# Mutating an antibody Fv against a bacterial ABM domain protein

The target was a bacterial protein containing an ABM domain. Its site combined helical surfaces, a strand and loops near the C-terminus, mixing charged side chains with prolines and aromatic rings.

Target sequence: MDIPAGAIVREWSALVETARVDEYLTFMRDTTYDRYVAIDGNLGTHIHSRDLGDGRTEVRVLSHWRDEAAIRAFAGYDIQRPISYPDDDEFLLEHPQPVRHWTLR

Starting Fv, heavy and light variable domains: VH: QVQLQQPGAELVKPGASVKLSCKASGYTFTRYSIHWVKQRPGRGLEWIGRIRARGGLTKYNEKFKSKATLTVDKPSSTAYMQLSSLTSEDSAVYYCARYIRRSDERRDYWGQGTTVTVSS VL: QAVVTQESALTTSPGETVTLTCRSSTGADSAFPYVNWVQEKPDHLFTGLIGGKLSRFPGVPARFSGSLIGNKAALTITGAQTEDEAIYFCALWDNYQWVFGGGTKLTVL

The two are predicted to dock like this:
């Protein structure tokens, strides 16, 4: 599926313990992913991880959106606030960074 | 057979402190957080905060930050909540709960609650 | 701090369908609010009913279902039974905290 230029890329990221990352990714695949892709205007969503080598792993969700209205249907009025789920509170080592948005060129 | 055991009652004087216990069994204590909830008649439930048994990391409802202190003792699989500077507003039932949901069938478990009565 | 509002009391009859609602004072904060429904029976017996994906926890009777109606979470009991007389709390996940409603006393007569 081609994602058109002008689409919005939404980046959410957080830190988890490396020892628990597989458990967290299983939760994300089984629950969090579905909430992204259920929104009309979500053009794709991908989950990434990067072992930082110090017992922490960075997890990142990149999602592609047709327009800001689709993101508001997912995230509400303040689209820069990270969306959290109760299970995130069990795994995240700190509050997530503010969400970043990009324009696909 | 997950269980969270709490003492049934505590009678305390105004201005004192009380330390409520919550002994966990039937699961790996360090894999879950313990949440604390206050119930007063007619007032519903209020979330006080939670503590991760792994590492002792706490998060509090701002309303309770100066009232409650959450700790854990990993060897005894016991969570504690200390309530300080007690007043009549602190008279309530206090629950501990292992509150975690995973898509793979996890559920919450609640203690039976400790009734704290603050009276002179 | 968000306020979660529930009906204070509802009355129904055995076999009837009843719907309890739960709303945050901050309005529609996301497309799918993360909500849990909990039943309290006498002697502080709390039983979880509905979890965050609006699914029943294991062992919960099929007559209980969770849904979203507009900007509200809803618990529907289809064909209420006399043993469903209880207090029902919702908890919404809001700004990294659980926020409980005041509870709905359901009477079944």
């Amino acid at each position: 599926m081609d994602i058109p230029a002008g689409a919005i890329v939404r980046e959410w990221s957080a830190l988890v313990e490396t020892a628990r990352v597989d458990e967290y990714l299983t939760f994300m695949r089984d629950t969090t992913y579905d909430r992204y892709v259920a929104i009309d205007g979500n053009l794709g969503t991908h989950i990434h991880s990067r072992d930082l080598g110090d017992g922490r792993t960075e997890v990142r969700v990149l999602s592609h959106w047709r327009d800001e209205a689709a993101i508001r249907a997912f995230a509400g009025y303040d689209i820069q606030r990270p969306i959290s789920y109760p299970d995130d509170d069990e795994f995240l080592l700190e509050h997530p960074q503010p969400v970043r948005h990009w324009t696909l060129r | 057979q997950v269980q969270l055991q709490q003492p049934g009652a505590e009678l305390v004087k105004p201005g004192a402190s009380v330390k409520l216990s919550c002994k966990a069994s039937g699961y790996t204590f360090t894999r879950y957080s313990i949440h604390w909830v206050k119930q007063r008649p007619g007032r519903g439930l209020e979330w006080i905060g939670r503590i991760r048994a792994r590492g002792g990391l706490t998060k509090y409802n701002e309303k309770f930050k100066s009232k409650a202190t959450l700790t854990v003792d990993k060897p005894s699989s016991t969570a504690y909540m200390q309530l300080s500077s007690l007043t009549s507003e602190d008279s309530a039932v206090y629950y501990c709960a292992r509150y975690i949901r995973r898509s793979d069938e996890r559920r919450d478990y609640w203690g039976q609650g400790t009734t704290v009565t603050v009276s002179s | 701090q968000a306020v979660v509002t529930q009906e204070s009391a509802l009355t129904t009859s055995p076999g009837e369908t009843v719907t309890l609602t739960c709303r945050s004072s901050t309005g529609a904060d996301s497309a799918f609010p993360y909500v849990n429904w909990v039943q309290e029976k006498p002697d502080h017996l709390f039983t979880g009913l509905i979890g965050g994906k609006l699914s029943r926890f294991p062992g919960v009777p099929a007559r209980f279902s969770g849904s979203l109606i507009g900007n509200k979470a809803a618990l529907t009991i289809t064909g209420a039974q006399t043993e469903d007389e209880a207090i029902y709390f919702c908890a919404l996940w809001d700004n990294y905290q659980w926020v409980f409603g005041g509870g709905t006393k359901l009477t079944v007569l």

All structures and outcomes here were computed, and none was measured. Numbering runs sequentially along each chain, without an antibody numbering scheme. Binder residues are marked heavy or light, and unmarked residues belong to the target. Each variant was made from and compared with the baseline, the best design up to that point.

## Heavy Ser33 to Leu and light Gly52 to Arg

Heavy Ser33, in CDR-H1, hydrogen-bonded to Glu90 through both side chain and backbone. Light Gly52, in CDR-L2, had no steady contact. Predicted binding was weaker, and the variant could not be placed reliably. Leucine lacks the hydroxyl that suits a carboxylate, although the bulky arginine may also have interfered.

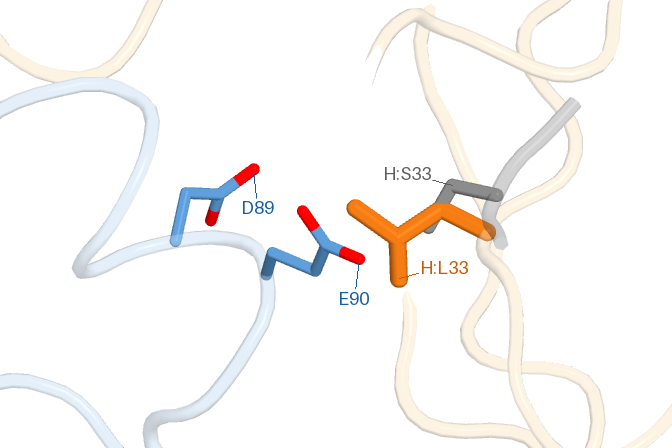
Heavy Ser33 to Leu near Asp89 and Glu90, with the old side chain gray, the new one orange and target residues blue. Only one of the repeated predictions is pictured each time, with dashes for its possible hydrogen bonds; the text follows the consensus of the predictions, so the two can differ.

## Heavy Arg50 to Leu and heavy Arg102 to His

Heavy Arg50, in CDR-H2, formed a salt bridge with Asp89, while heavy Arg102, in CDR-H3, only grazed Asp87. The pair was computed to be unfavorable and left the binding mode uncertain. Losing the salt bridge was the likelier cause, though neither mutation was tested alone.

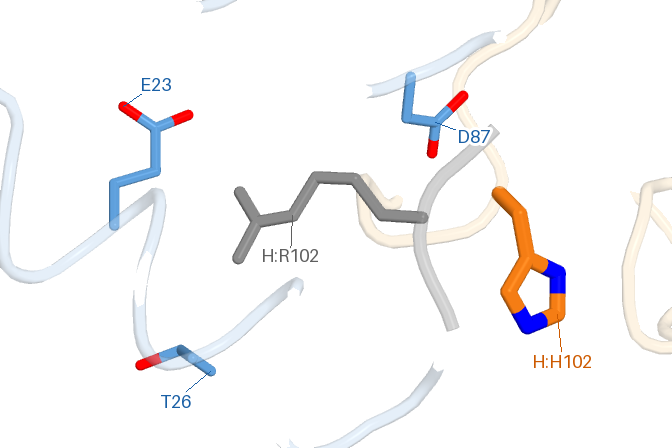
Heavy Arg102 to His near Glu23, Thr26 and Asp87.

## Heavy Arg54 to Lys and light Gly52 to Ile

Heavy Arg54, in CDR-H2, lay against Glu17 and formed a salt bridge with it; light Gly52 had no lasting partner. These mutations were predicted to be neutral. Lysine kept the bridge, isoleucine rested on Thr31, and light Phe32 gained packing against Arg35. Conserving the charge may have limited the disturbance.

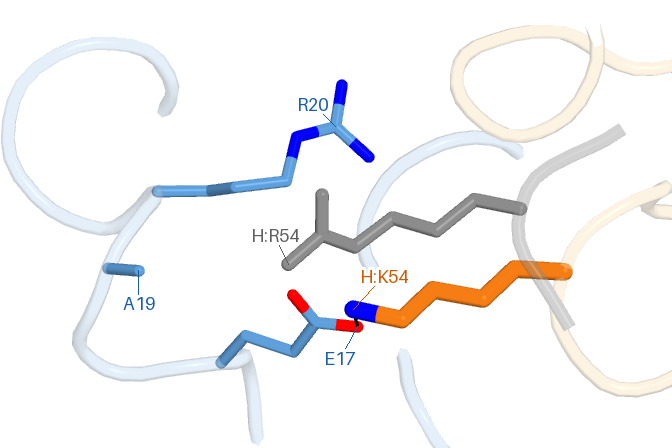
Heavy Arg54 to Lys near Glu17, Ala19 and Arg20.

## Heavy Arg31 to Trp

Heavy Arg31, in CDR-H1, made a salt bridge with Glu23. Its replacement was predicted to be deleterious, and no dependable complex emerged. A bulky, uncharged indole was probably a poor substitute for a flexible cation beside this carboxylate.

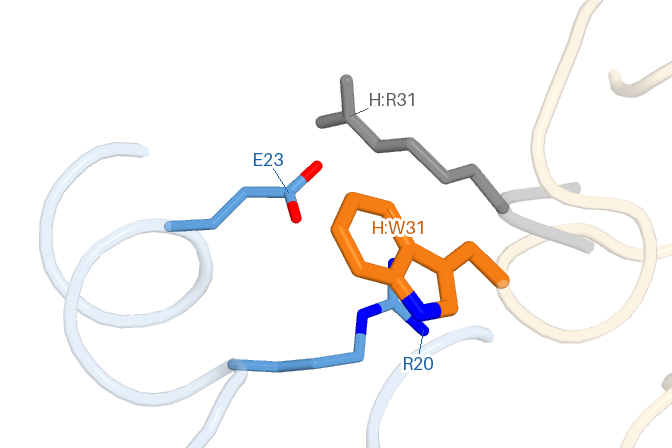
Heavy Arg31 to Trp near Arg20 and Glu23.

## Heavy Arg101 to Thr

Heavy Arg101, in CDR-H3, made only glancing contact with Asp87. With threonine, predicted binding was about the same. The shorter side chain packed against Pro86 and hydrogen-bonded to Asp87, and heavy Arg52 gained a bond to the Phe91 backbone. These contacts brought no clear advantage, so the starting design remained the baseline.

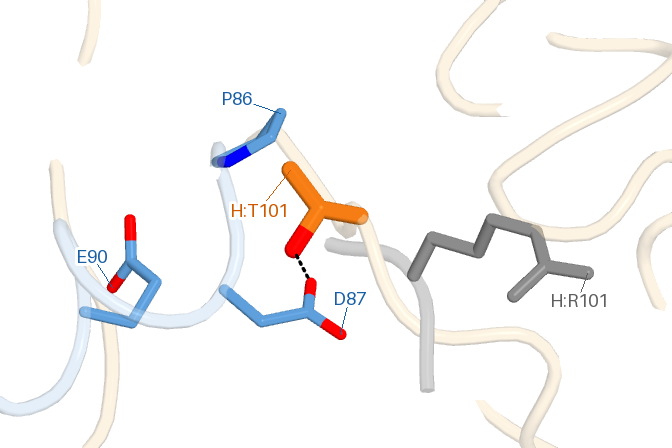
Heavy Arg101 to Thr near Pro86, Asp87 and Glu90.

## Heavy Arg52 to Lys and light Lys53 to Ile

Heavy Arg52, in CDR-H2, hydrogen-bonded to the backbones of Asp89 and Leu92 and leaned on Glu90. Light Lys53, in CDR-L2, bonded to the Asp30 backbone, packed against Thr31 and formed a salt bridge with Asp34. Predicted binding was stronger, and this variant became the baseline.

Heavy Lys52 kept the backbone bonds and now packed against Asp89, while light Ile53 had no steady contact. Light Phe32 gained packing against Arg35, but CDR-L3 lost hydrogen bonds to Arg81, Pro82 and the Ser84 backbone. The contacts did not explain the improvement, and neither mutation could be credited alone.

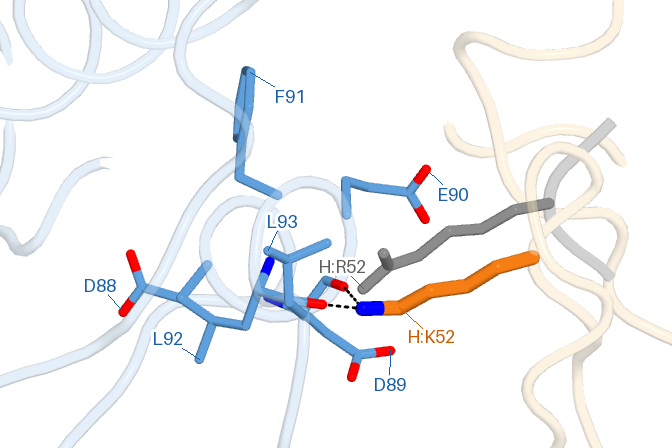
Heavy Arg52 to Lys beside the target segment from Asp88 to Leu93.

## Heavy Arg54 to Leu and light Trp98 to Tyr

Heavy Arg54 paired with Glu17 but sat near the like charge of Arg20. Light Trp98, in CDR-L3, packed against Pro86. The combination was computed to be unfavorable. Leucine merely brushed Glu17 and Leu93, tyrosine still met Pro86, and heavy Tyr99 lost its hydrogen bond to Asp87 as light Tyr34 gained one. Either the leucine or the smaller ring could have fitted less well.

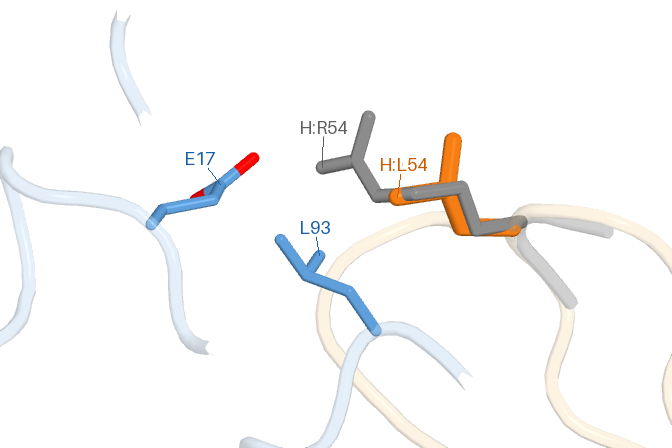
Heavy Arg54 to Leu near Glu17 and Leu93, with the old binder laid onto the new pose.

## Heavy Ser33 to Lys and light Phe32 to Glu

Heavy Ser33 hydrogen-bonded to Glu90. Light Phe32, in CDR-L1, packed against Arg35 and Ile39, and its backbone bonded to Arg35. Predicted binding was much weaker, with no reliable placement. Although both new charges looked complementary to their neighbors, lysine may have been too long, and glutamate gave up a hydrophobic ring.

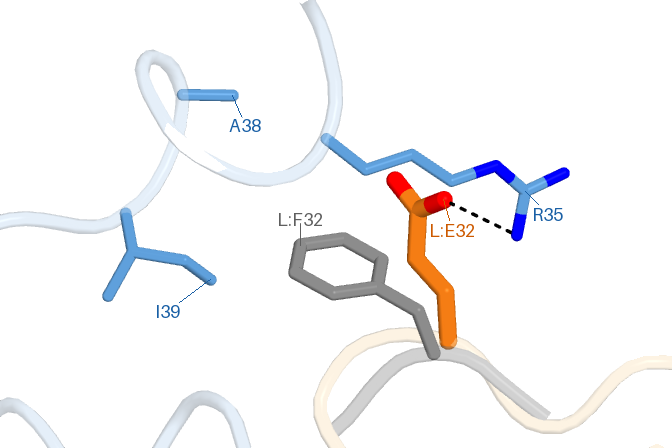
Light Phe32 to Glu near Arg35, Ala38 and Ile39.

## Heavy Arg54 to Ser and light Tyr96 to Leu

Heavy Arg54 bridged to Glu17, and light Tyr96, in CDR-L3, lay against Ser84, Asp89, His95 and Pro96. The variant was predicted to be neutral. Serine made no steady contact, and leucine retained only the packing against His95. The Glu17 salt bridge therefore appeared dispensable, perhaps because repulsion from Arg20 had offset it.

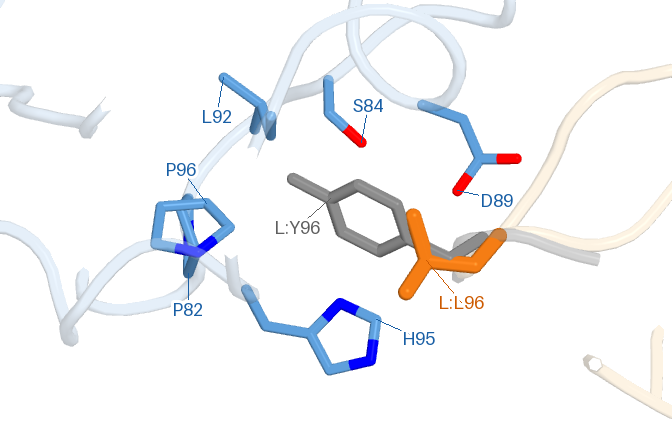
Light Tyr96 to Leu near Ser84, Asp89, His95 and Pro96.

## Heavy Arg101 to Tyr

In this baseline, heavy Arg101 formed a salt bridge with Glu23, close to the positive Arg20. Tyrosine left predicted binding essentially unchanged. Its ring packed against Phe27 and Glu90, but heavy Tyr99 lost contacts with Asp87 and Glu90, and heavy Lys52 lost its bond to Leu92. Gains and losses may have cancelled at this tolerant position.

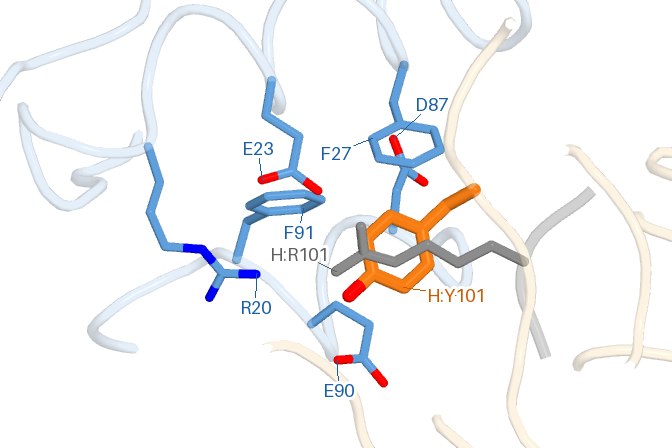
Heavy Arg101 to Tyr near Glu23, Phe27 and Glu90.

## Heavy Arg50 to Tyr and heavy Lys52 to Trp

Heavy Arg50 paired with the charge of Asp89, while heavy Lys52 bonded to the backbones of Asp89 and Leu92. Replacing both was predicted to be strongly deleterious, and the model found no convincing complex. The rings removed positive charge from an acidic patch and probably crowded it too.

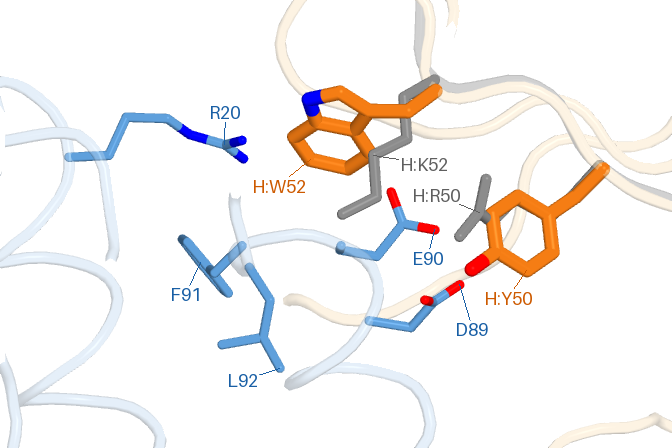
Heavy Arg50 to Tyr and heavy Lys52 to Trp near Asp89, Glu90 and Leu92, with the variant laid onto the earlier design's pose.

## Light Phe32 to His and light Tyr96 to Arg

Light Phe32 rested on Arg35 and Ile39, and light Tyr96 on Ser84, Asp89, His95 and Pro96. This pair was computed to be highly unfavorable, and its position on the target was uncertain. Both mutations put more polar groups where rings had packed, and either could have been responsible.

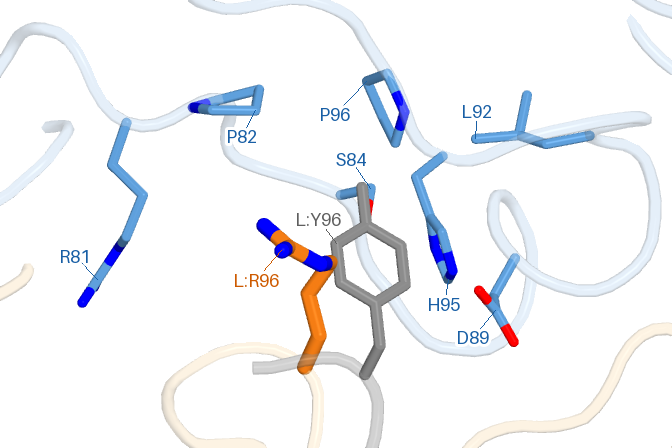
Light Tyr96 to Arg near Ser84, Asp89, His95 and Pro96.

## Light Phe32 to Trp

Light Phe32 packed against Arg35 and Ile39, with a backbone bond to Arg35. Enlarging its ring was predicted to be neutral. Tryptophan kept only the packing against Arg35. Alongside the glutamate and histidine variants, this suggested a preference for a hydrophobic ring, though both of those carried a second mutation.

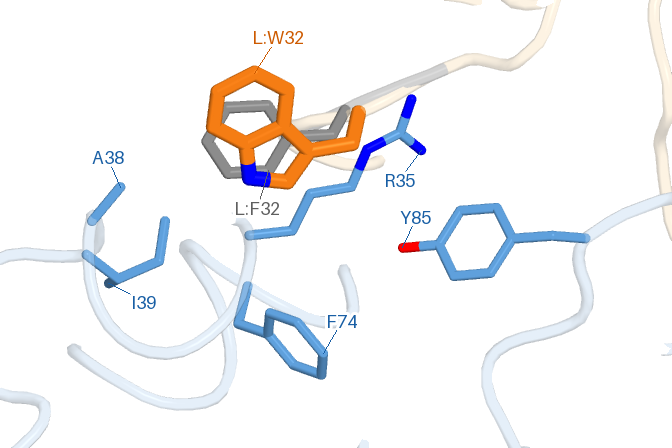
Light Phe32 to Trp near Arg35, Ile39, Phe74 and Tyr85.

## Light Asp29 to Ser and light Trp93 to Ala

Light Asp29, in CDR-L1, skimmed Ala75, Gly76 and Tyr77. Light Trp93, in CDR-L3, hydrogen-bonded to Ser84 and packed against Tyr85, Pro86 and Asp89. Predicted binding was far weaker, and no trustworthy pose remained. Removing the indole was the more plausible cause, since alanine could neither cover that surface nor supply its hydrogen bond.

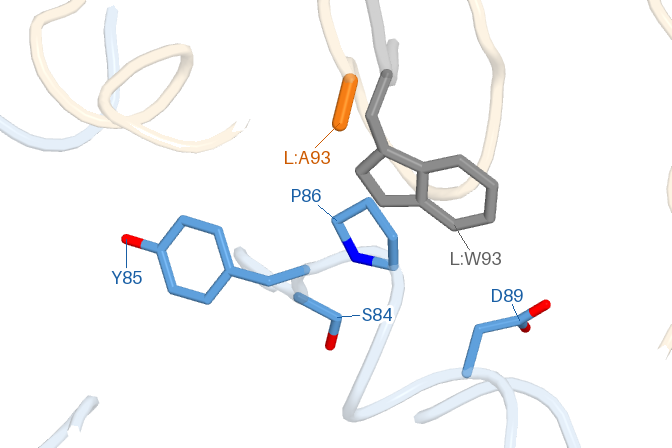
Light Trp93 to Ala near Ser84, Tyr85, Pro86 and Asp89.

## Light Asp29 to Ile

Light Asp29 had only marginal contact with Ala75, Gly76 and Tyr77. Isoleucine was predicted to be strongly beneficial, and the variant became the baseline.

The new side chain had no steady contact itself. However, the backbones of light Ser30 and light Ala31 gained hydrogen bonds to Arg35 and Arg81, respectively, and heavy Leu57 packed against Glu94. Heavy Tyr99 lost contacts with Asp87 and Glu90, and light Phe32 lost its packing against Arg35. The benefit was probably indirect, perhaps from reshaping CDR-L1 or removing a negative charge near an acidic target.

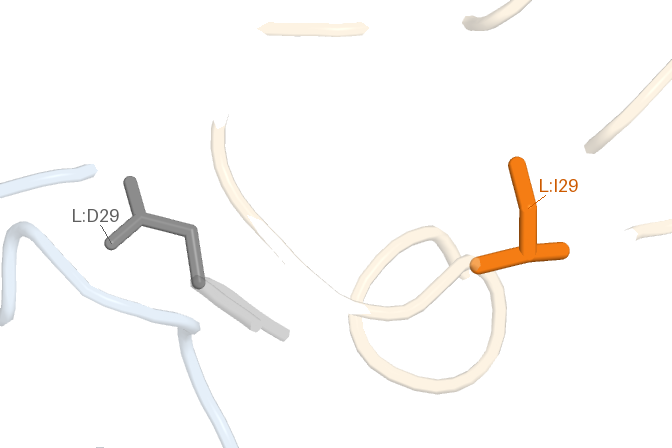
Light Asp29 to Ile, with the old binder laid onto the new pose and no target residue close enough to draw.

## Heavy Glu105 to Asn

Heavy Glu105, in CDR-H3, had no consistent contact with the target. The mutation was computed to have little effect. Asparagine found no partner either, suggesting that this charge mattered little to the interface.

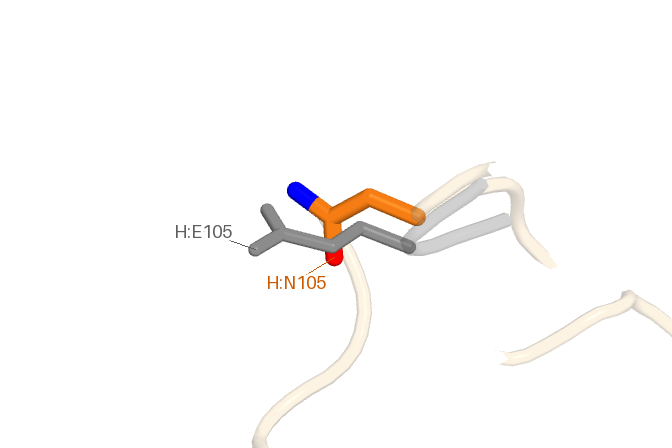
Heavy Glu105 to Asn, with no target residue close enough to draw.

## Light Tyr34 to Asp and light Tyr96 to Phe

Light Tyr34, in CDR-L1, packed against Tyr85 and Pro86. Light Tyr96 hydrogen-bonded to Trp12 and lay against Pro82, Ser84, His95 and Pro96. Together the mutations were computed to be favorable and were kept.

Aspartate preserved the packing and added a salt bridge with Arg35, despite the nearby like charge of Asp87. Phenylalanine lost the Trp12 bond but packed against Ser84, Asp89, His95 and Pro96. Heavy Tyr99 regained its bond to Asp87, and light Ala31 settled against Arg35 and Ile39, while the contacts gained in the light Ile29 variant disappeared. The new salt bridge may have helped, but its contribution was not isolated.

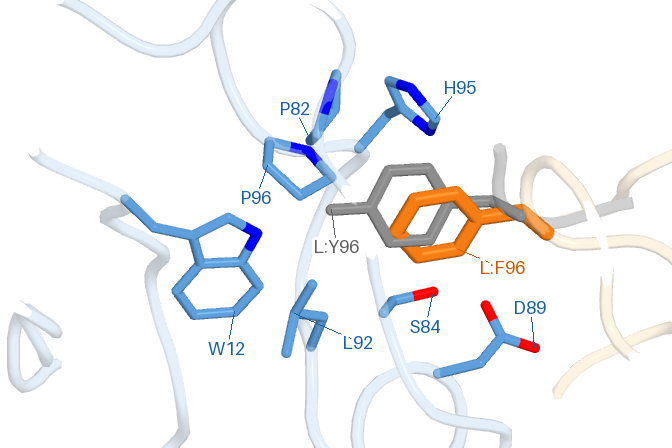
Light Tyr96 to Phe near Trp12, Ser84, His95 and Pro96.

## The resulting design and what the target favored

The best design carried heavy Arg52 to Lys with light Asp29 to Ile, Tyr34 to Asp, Lys53 to Ile and Tyr96 to Phe. Its interface was modelled with confidence, and its predicted binding was much stronger than at the start.

Final sequence: VH: QVQLQQPGAELVKPGASVKLSCKASGYTFTRYSIHWVKQRPGRGLEWIGRIKARGGLTKYNEKFKSKATLTVDKPSSTAYMQLSSLTSEDSAVYYCARYIRRSDERRDYWGQGTTVTVSS VL: QAVVTQESALTTSPGETVTLTCRSSTGAISAFPDVNWVQEKPDHLFTGLIGGILSRFPGVPARFSGSLIGNKAALTITGAQTEDEAIYFCALWDNFQWVFGGGTKLTVL

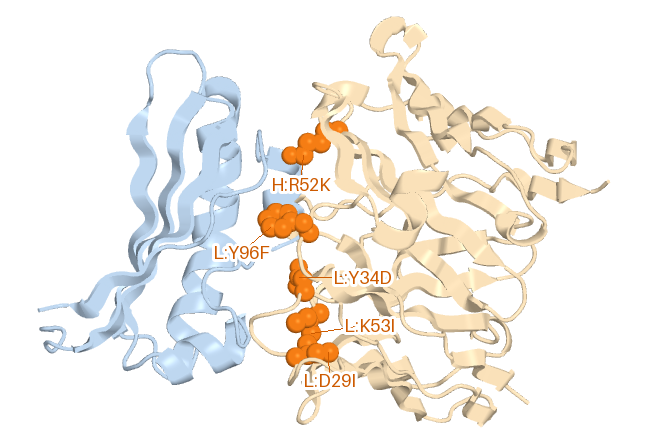
The final complex, with the target pale blue, the binder pale orange and side chains that differ from the start as orange spheres.

On the heavy chain, the predictions favored positive charge at heavy 31 for Glu23, and at heavy 50 and 52 around Asp89, with a small hydroxyl at heavy 33 for Glu90. Heavy 101 and 105 tolerated change, and heavy 54 did not seem to need its charge.

On the light chain, they favored tryptophans at light 93 and 98 against Pro86, a hydrophobic ring at light 32, and an uncharged packing residue at light 96 against His95. Isoleucine at light 29 gave the clearest single gain, and aspartate at light 34, introduced with light Phe96, complemented Arg35.

The predictions argued against bulky replacements for the heavy residues facing Glu23, Asp89 and Glu90, against shrinking light Trp93, and against charge at light 32 or 96. Apart from heavy Arg31 to Trp, these warnings rested on paired mutations, so the blame on any single position remained an inference.